Side-chain preferences of an antibody Fv against a Micavibrio DUF736 protein

A phenylalanine, grouped with tyrosines and aliphatic residues into a hydrophobic patch, distinguished this site on the DUF736 domain-containing protein from unclassified Micavibrio. The site lay mostly on strands and also offered amide and acidic side chains for hydrogen bonding. The binder was an antibody Fv.

Target sequence: MSIIANMKKQENGSFEGKLKTATLNLHLKLQPIGDAEANDNKPDFRAKIGSFEAGAGWNKISDNQNPYISVQIDAPEFPNPIYANLVQKDDQYILIWSRQN

Starting design: VH: DVQLQESGPSLVKPSQTLSLTCSVTGDSVTSRHWSWIRKFPGNRLEYMGYVTLSGSAFYNPSLKSRISITRDTSKNQYYLDLNSVTTEDTATYYCANNALQYWGQGTLVTVSA VL: DIVLTQSPATLSVTPGNSVSLSCRASQSVSNNLHWYQQKSHESPRLLIKAASTLASGIPSRFSGSGSGTDFTLSINSVETEDFGMYFCQQWTLSGTTFGGGTKLEIK

Structure prediction before any mutation:
Amino acid sequence: MSIIANMKKQENGSFEGKLKTATLNLHLKLQPIGDAEANDNKPDFRAKIGSFEAGAGWNKISDNQNPYISVQIDAPEFPNPIYANLVQKDDQYILIWSRQN
Amino acid sequence: DVQLQESGPSLVKPSQTLSLTCSVTGDSVTSRHWSWIRKFPGNRLEYMGYVTLSGSAFYNPSLKSRISITRDTSKNQYYLDLNSVTTEDTATYYCANNALQYWGQGTLVTVSA
Amino acid sequence: DIVLTQSPATLSVTPGNSVSLSCRASQSVSNNLHWYQQKSHESPRLLIKAASTLASGIPSRFSGSGSGTDFTLSINSVETEDFGMYFCQQWTLSGTTFGGGTKLEIK
Repeated sequence: MSIIANMKKQENGSFEGKLKTATLNLHLKLQPIGDAEANDNKPDFRAKIGSFEAGAGWNKISDNQNPYISVQIDAPEFPNPIYANLVQKDDQYILIWSRQN
Repeated sequence: DVQLQESGPSLVKPSQTLSLTCSVTGDSVTSRHWSWIRKFPGNRLEYMGYVTLSGSAFYNPSLKSRISITRDTSKNQYYLDLNSVTTEDTATYYCANNALQYWGQGTLVTVSA
Repeated sequence: DIVLTQSPATLSVTPGNSVSLSCRASQSVSNNLHWYQQKSHESPRLLIKAASTLASGIPSRFSGSGSGTDFTLSINSVETEDFGMYFCQQWTLSGTTFGGGTKLEIK
């Protein structure tokens, strides 16, 4: 598993930071959604790279009783979607990626 | 059977530190995250923070400059310290597990000169 | 912080009738919303977890629904023991907050 971003929680509830990998150096924003009721599949966050709508995030609680945001982002230049979890470590929020099938 | 019991002073003077103890029985203080919650006059509940399985703590941002939550694994207890109290900190203080399923009975702390 | 707005503030009901209590979140929380009952001089009691899952030992006349931002606690055929305060609570990476409560009282 790899840390691919350090993010900061903003006053409006968004999370912002730099997505850094071997080839990527992008500004990532998770923007909260305040829309009306939906099923469990409706996202809680819009994920943006600059002005590009790259994906979504969902509020989750782990089996170990830790809250996190499940993040999925994709773009035409990505060879595959990126799946990662935003978690709190001390005073910081880190986006953790691991290889999926 | 998990049981929680708050203890500490019922009266604290302004500017002092409010210190409370939660005694845990029926479970280990190291097996869960453990929380402090308070209820103000007028029935408003405020989540104050929690201590994790590893002993790290996370706090409500509104309290972060004044609050400390710690534990003592040998006594199976965890603690709340709230610094620089004012009359606005008068509340009933509860300890609970992080899922807020098991609660102590609550202890009223009055902040008054 | 995610603000939880409960309505109505007070709900008067005759025992035997059914009621619904509303909780609205300022940001989407998926199903991470929980309901508590607190009677006078008692600690809060978990009723519903994860929007709709009935907690152990809670009577089936209680039910919860909703996801995202709009949530409802329903009590089918209110009994005299049900009067008291009801709170919603959310727990996400954004933090933990409680609603302001709804007082359920006898009409």

All structures and changes in binding were computed, and none was checked by experiment. Binder residues carry the prefix HC (heavy chain) or LC (light chain), and unprefixed residues belong to the target. Numbering is sequential along each chain and follows no antibody scheme.

In the starting model, CDR-L3 placed LC L93 against F15 and its neighbours, while CDR-L1 hydrogen-bonded to I33, D44 and N59. The heavy chain reached N66, Q88, D90 and D91. Each variant was made from the best design so far and compared with it.

1. HC N98G, in CDR-H3, was predicted to be neutral. The asparagine had only grazed Q65, and glycine made no lasting contact with the target. The side chain apparently contributed little in this setting, and the mutation was not carried forward.

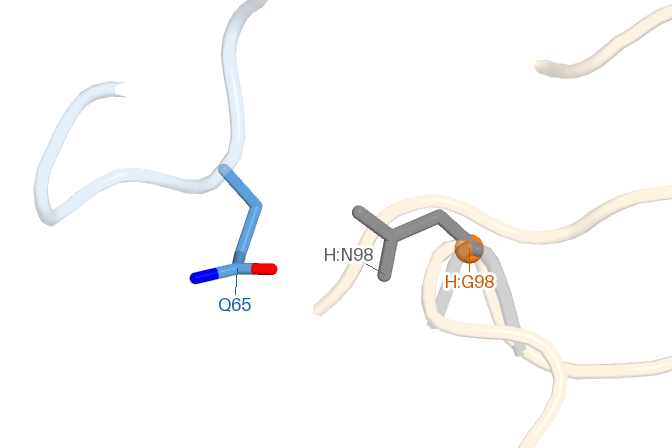
HC N98G beside target Q65, with the old side chain in gray, the new one in orange and the target in blue. Here and below, any dashes link polar atoms that lie close in one sampled model; a bond that most other predictions lack is treated as absent in the text.

2. LC T96S, in CDR-L3, was predicted to be beneficial. Neither threonine nor serine made a persistent contact with the target, so the contacts did not explain why removing a methyl group helped. This variant became the best design so far.

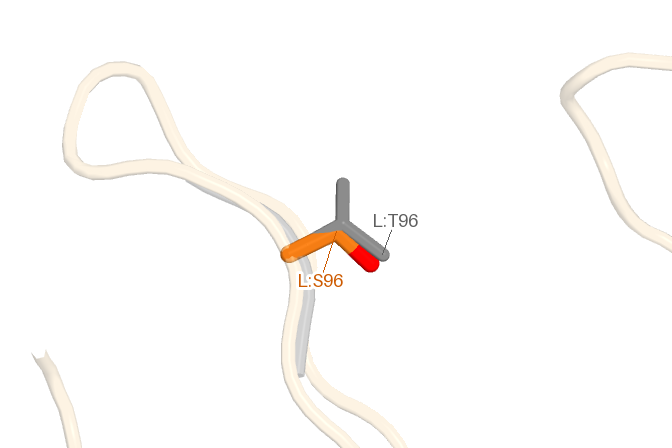
LC T96S, with no target residue near enough to be drawn.

3. For LC W91L, also in CDR-L3, the predicted effect was deleterious. Tryptophan had rested against I61, Q65 and P67, whereas leucine reached only I61 and P67. A flat aromatic ring may cover this isoleucine and proline surface better than a branched aliphatic group does.

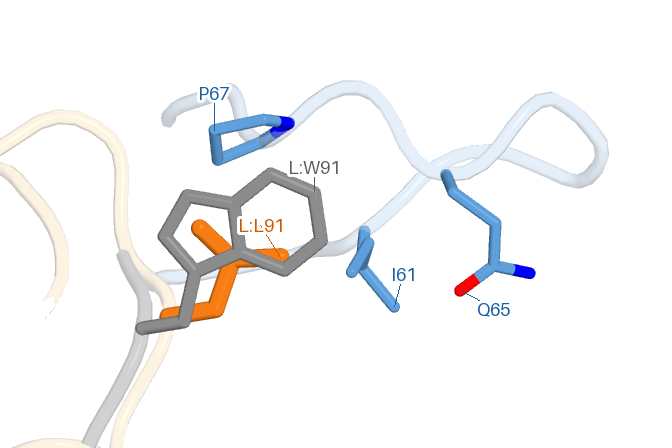
LC W91L with target I61, Q65 and P67.

4. HC F58A, in CDR-H2, was predicted to be strongly deleterious. The ring had lain against Q88 and D90, and alanine scarcely reached Q88. Also lost were the salt bridge from framework residue HC K64 to D91, the packing of HC H33 against Q65 and the hydrogen bond from LC N32 to the N59 backbone. A new hydrogen bond from HC S56 to D90 and packing of LC N32 against I61 did not compensate. The ring probably helped to seat the wider interface.

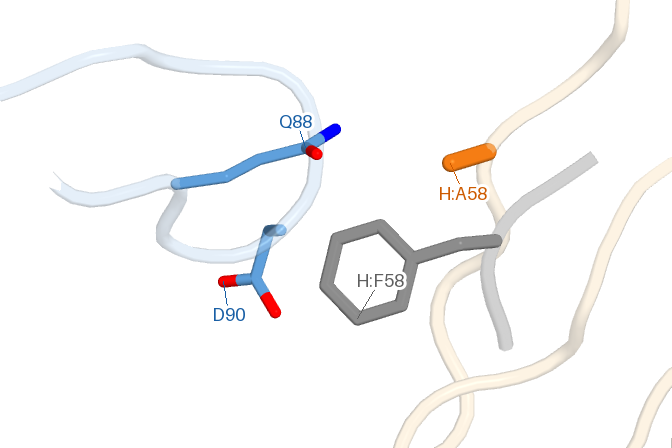
HC F58A with target Q88 and D90.

5. Together, the CDR-L1 mutations LC Q27I and LC S28V were predicted to be strongly deleterious. LC Q27 had packed against P32, and LC S28 had hydrogen-bonded to D44 through its hydroxyl and to I33 and N59 through its backbone. The variant could not be placed reliably on the target. Valine has no hydroxyl to offer D44, which may have contributed, but the pair did not separate the two effects.

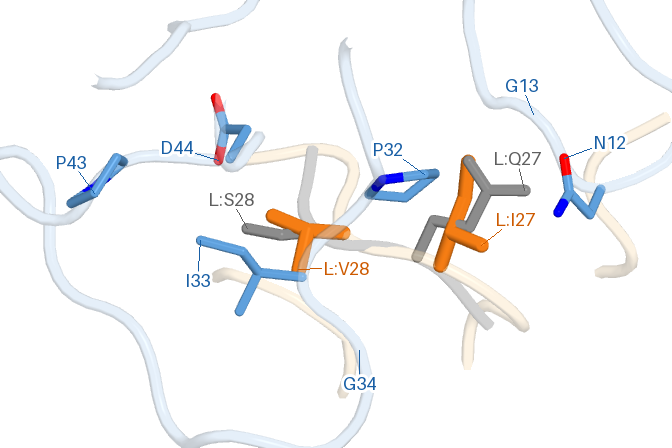
LC Q27I and LC S28V with target residues including P32, I33 and D44.

6. A strongly deleterious effect was predicted for LC S30V in CDR-L1. Serine had hydrogen-bonded to D44 through both backbone and side chain, and with valine no dependable binding geometry emerged. Putting a nonpolar group beside the carboxylate probably deprived it of a polar partner while also crowding the loop.

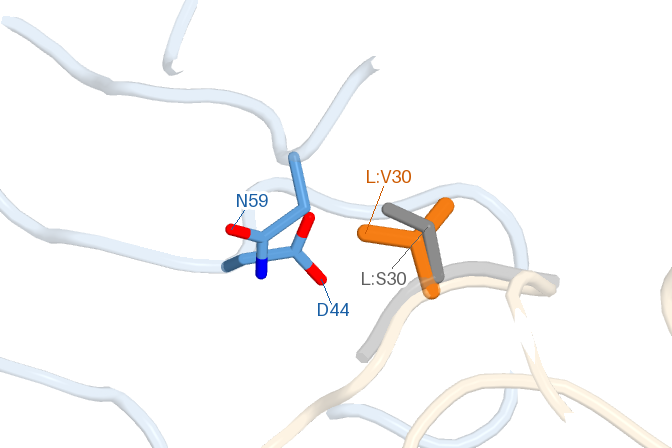
LC S30V laid onto the earlier design's pose, with target D44 and N59.

7. LC L93F, in CDR-L3, was predicted to be highly deleterious. Leucine had nestled among F15, P67, Y68, I69, L86, V87, Q88 and Y93, whereas the phenylalanine variant gave no trustworthy model of the complex. Both side chains are hydrophobic, so the likelier difficulty was fitting a larger, rigid ring into this pocket.

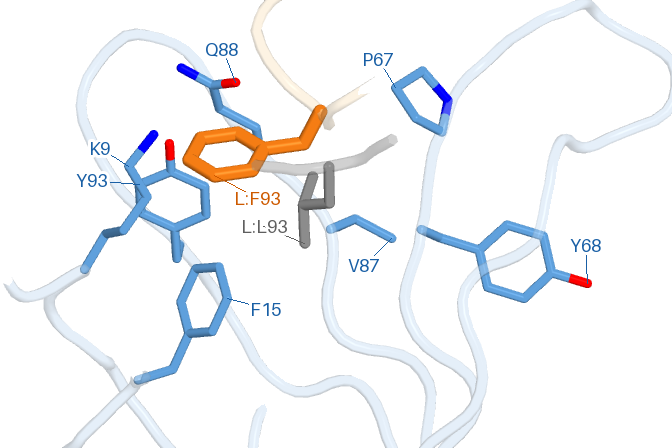
LC L93F laid onto the earlier design's pose, with target residues including F15, P67, Y68 and Y93.

8. At the same position, LC L93I was predicted to be neutral. Isoleucine touched the same target residues as leucine, which suggested that the pocket could accept different branching at equal volume. Leucine stayed in the design.

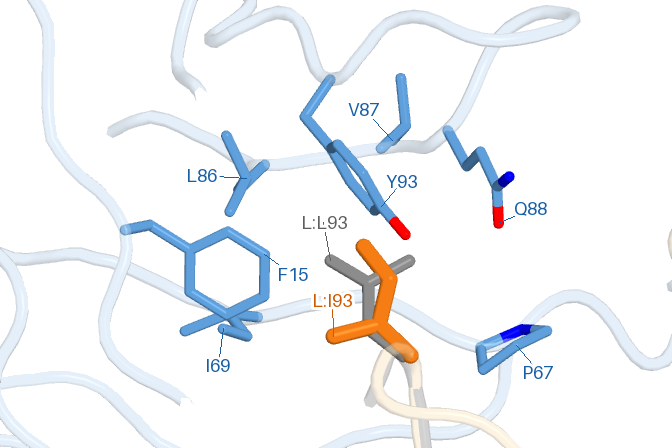
LC L93I with target residues including F15, I69, L86 and Y93.

9. The combination of HC S56Y in CDR-H2 and LC S94E in CDR-L3 was predicted to be strongly deleterious. HC S56 had only brushed D90, and the backbone of LC S94 had hydrogen-bonded to K9. Although a glutamate might in principle pair with that lysine, the variant's placement was too uncertain to assign contacts. Either larger side chain could have crowded the interface.

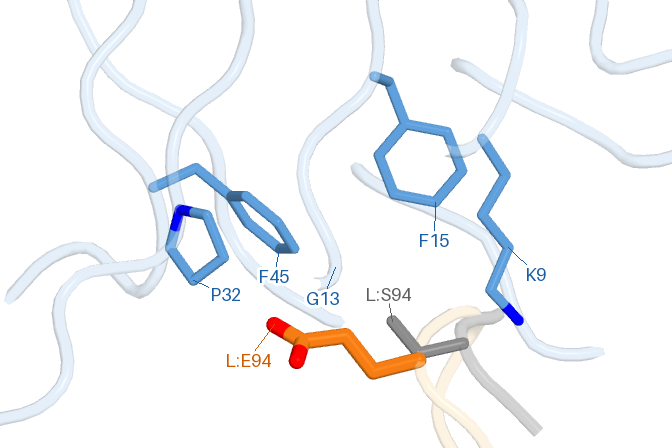
LC S94E with target residues including K9, F15 and F45.

10. Shortening a CDR-L1 side chain by LC Q27N was predicted to be deleterious. Asparagine still lay against P32, as glutamine had, but the salt bridge between HC K64 and D91 disappeared elsewhere. The local contacts did not explain the outcome, although a small shift of the whole Fv might.

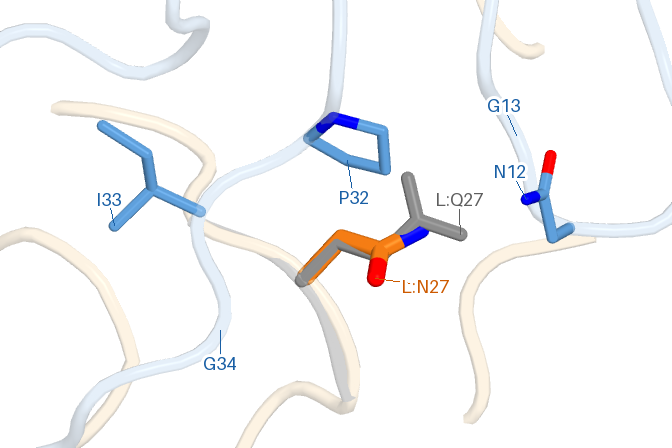
LC Q27N with target residues including P32, I33 and G34.

11. LC L93V was predicted to be deleterious. Valine kept the leucine's contacts with F15, P67, Y68, I69 and Y93 but fell short of L86, V87 and Q88. Being one carbon smaller, it probably left part of the hydrophobic pocket unfilled.

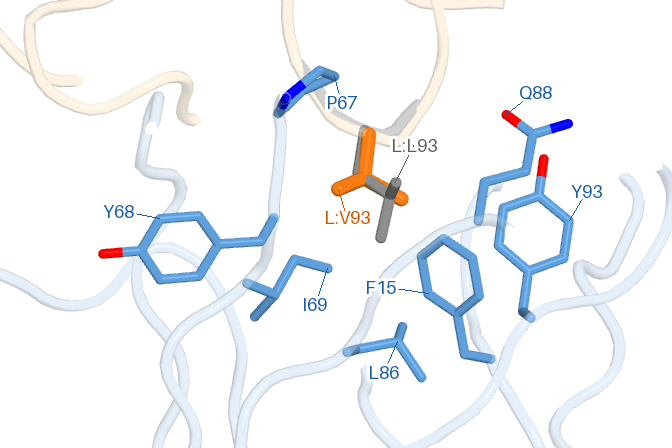
LC L93V with target residues including F15, I69, L86 and Q88.

12. For LC V29R, in CDR-L1, the predicted effect was severely deleterious. Valine had made only glancing contact with D44 and N59, and the arginine variant could not be positioned with confidence. A long, charged side chain may have distorted the loop between LC S28 and LC S30, both of which had bonded to D44.

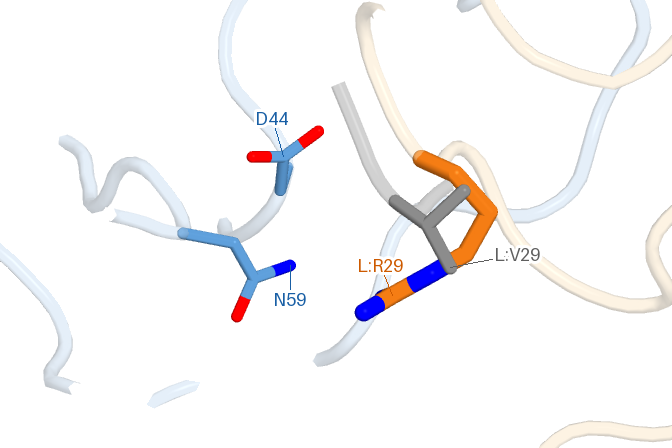
LC V29R laid onto the earlier design's pose, with target D44 and N59.

13. LC S28G combined with LC L93M was predicted to be strongly deleterious. No reliable complex was obtained, so the new contacts were unknown. Glycine removed the hydroxyl that had bonded to D44, while methionine substituted a longer, more flexible chain for the leucine in the F15 pocket. Either mutation, or both, could have been responsible.

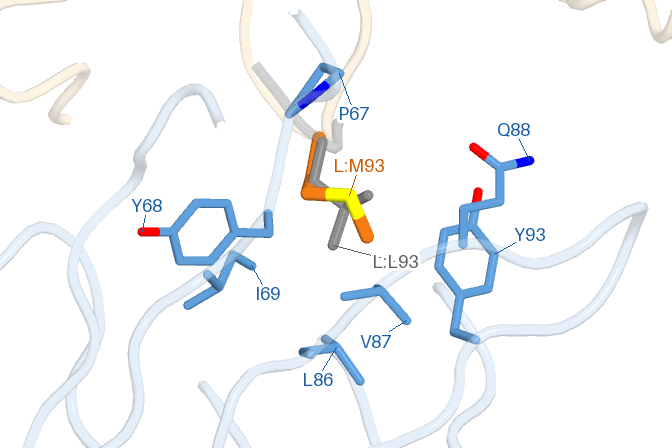
LC L93M with target residues including P67, I69, L86 and Y93.

14. Pairing LC V29I with LC L93M had a strongly deleterious predicted effect. Isoleucine skimmed D44 and N59 just as valine had. Methionine kept most of the pocket contacts but lost F15, and the salt bridge from HC K64 to D91 was also absent. These changes suggested a poor fit for the unbranched methionine, although it was never tested alone.

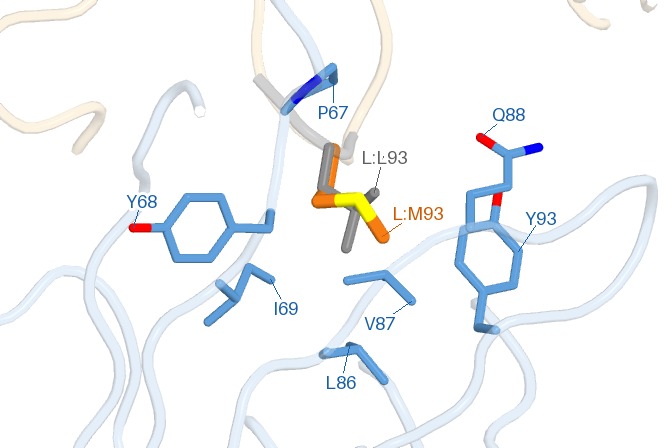
LC L93M with target residues including Y68, V87, Q88 and Y93.

15. LC S28T was predicted to be deleterious. Threonine preserved the serine's hydrogen bonds to I33, D44 and N59 and added packing against I33 and A38, so lost contacts could not account for the result. One possibility was that a β-branched side chain strained this closely apposed stretch of CDR-L1.

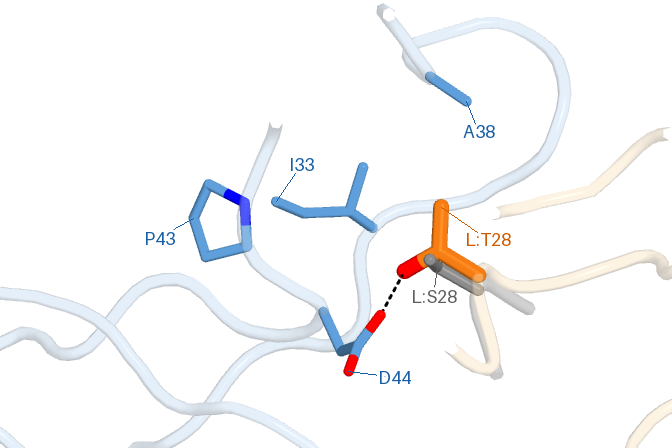
LC S28T with target I33, A38, P43 and D44.

16. Pairing LC V29I with LC W91F was predicted to be beneficial. LC I29, like valine, touched D44 and N59 only lightly, and LC F91 lay against I61 and P67 while giving up the tryptophan's contact with Q65. Leucine had made the same contacts in variant 3, which hinted that an aromatic ring mattered more than reaching Q65. The isoleucine may also have supported its own loop, so neither mutation could take sole credit. Both joined LC T96S in the best design so far.

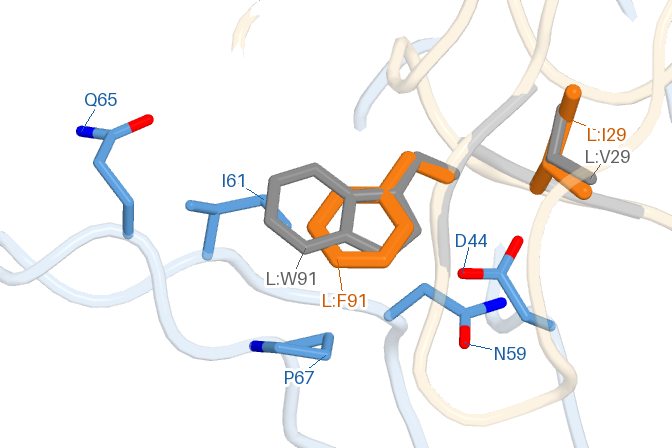
LC V29I and LC W91F with target D44, N59, I61, Q65 and P67.

17. HC H33N, in CDR-H1, was predicted to be beneficial. Histidine had hydrogen-bonded to N66 and the N64 backbone and had packed against Q65. Asparagine kept both bonds and exchanged that packing for a hydrogen bond to the Q65 backbone. In CDR-H3, HC N98 gained its own bond to that backbone, and both HC N98 and HC A99 now packed against Q65. The smaller amide apparently let the two loops close around this polar segment, and the mutation was carried forward.

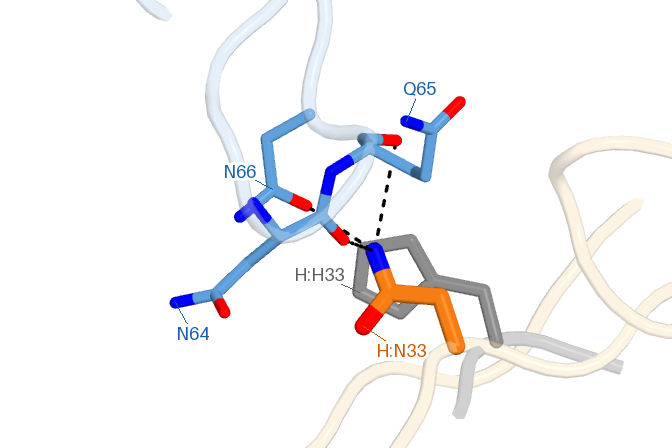
HC H33N with target N64, Q65 and N66.

18. LC S28V, now on its own, was predicted to be deleterious. Valine retained the main-chain pairing with I33 and packed against I33 and D44, but the hydrogen bonds to D44 and N59 were gone. Nonpolar contact seemed a poor substitute for those bonds, and valine also shared the β-branching of the threonine in variant 15. Serine was retained.

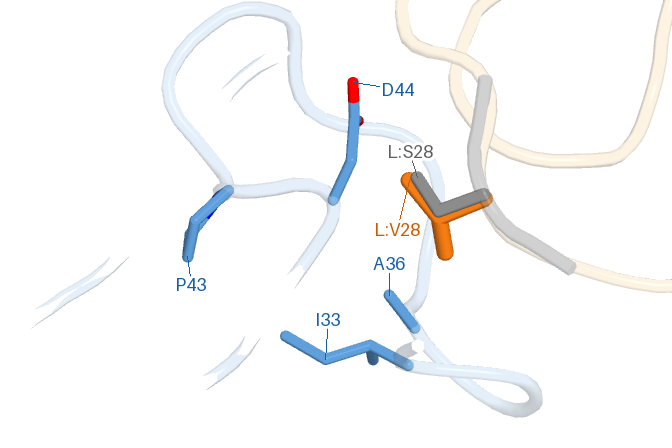
LC S28V with target I33, A36, P43 and D44.

The best design overall was variant 17, which carried HC H33N, LC V29I, LC W91F and LC T96S. It was predicted to bind far better than the starting design, and its interface was modelled with confidence.

Final design: VH: DVQLQESGPSLVKPSQTLSLTCSVTGDSVTSRNWSWIRKFPGNRLEYMGYVTLSGSAFYNPSLKSRISITRDTSKNQYYLDLNSVTTEDTATYYCANNALQYWGQGTLVTVSA VL: DIVLTQSPATLSVTPGNSVSLSCRASQSISNNLHWYQQKSHESPRLLIKAASTLASGIPSRFSGSGSGTDFTLSINSVETEDFGMYFCQQFTLSGSTFGGGTKLEIK

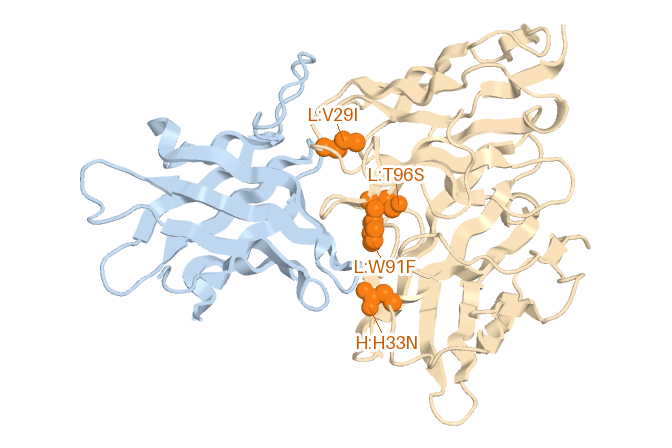
The final complex, with the target in pale blue, the binder in pale orange and the side chains that differ from the start as orange spheres.

On the hydrophobic part of the site, the predictions favored a branched aliphatic residue of leucine's size at LC 93, filling the pocket lined by F15, I69, L86 and Y93. Isoleucine served about equally well. They also favored an aromatic ring at LC 91 over I61 and P67, with phenylalanine doing best when accompanied by isoleucine at LC 29. Serine was preferred to threonine at LC 96, despite making no steady contact.

On the polar parts, the predictions favored serines at LC 28 and LC 30 to hydrogen-bond to D44, glutamine at LC 27 beside P32, and a compact amide at HC 33 to engage N64, Q65 and N66. They also favored keeping the ring of HC F58 against Q88. The salt bridge from HC K64 to D91 was missing from several deleterious variants, although its own contribution was never isolated.

The changes to avoid, by these predictions, were valine, phenylalanine and probably methionine at LC 93, β-branched replacements for the serines facing D44, arginine at LC 29, and removal of the aromatic ring at LC 91 or HC 58.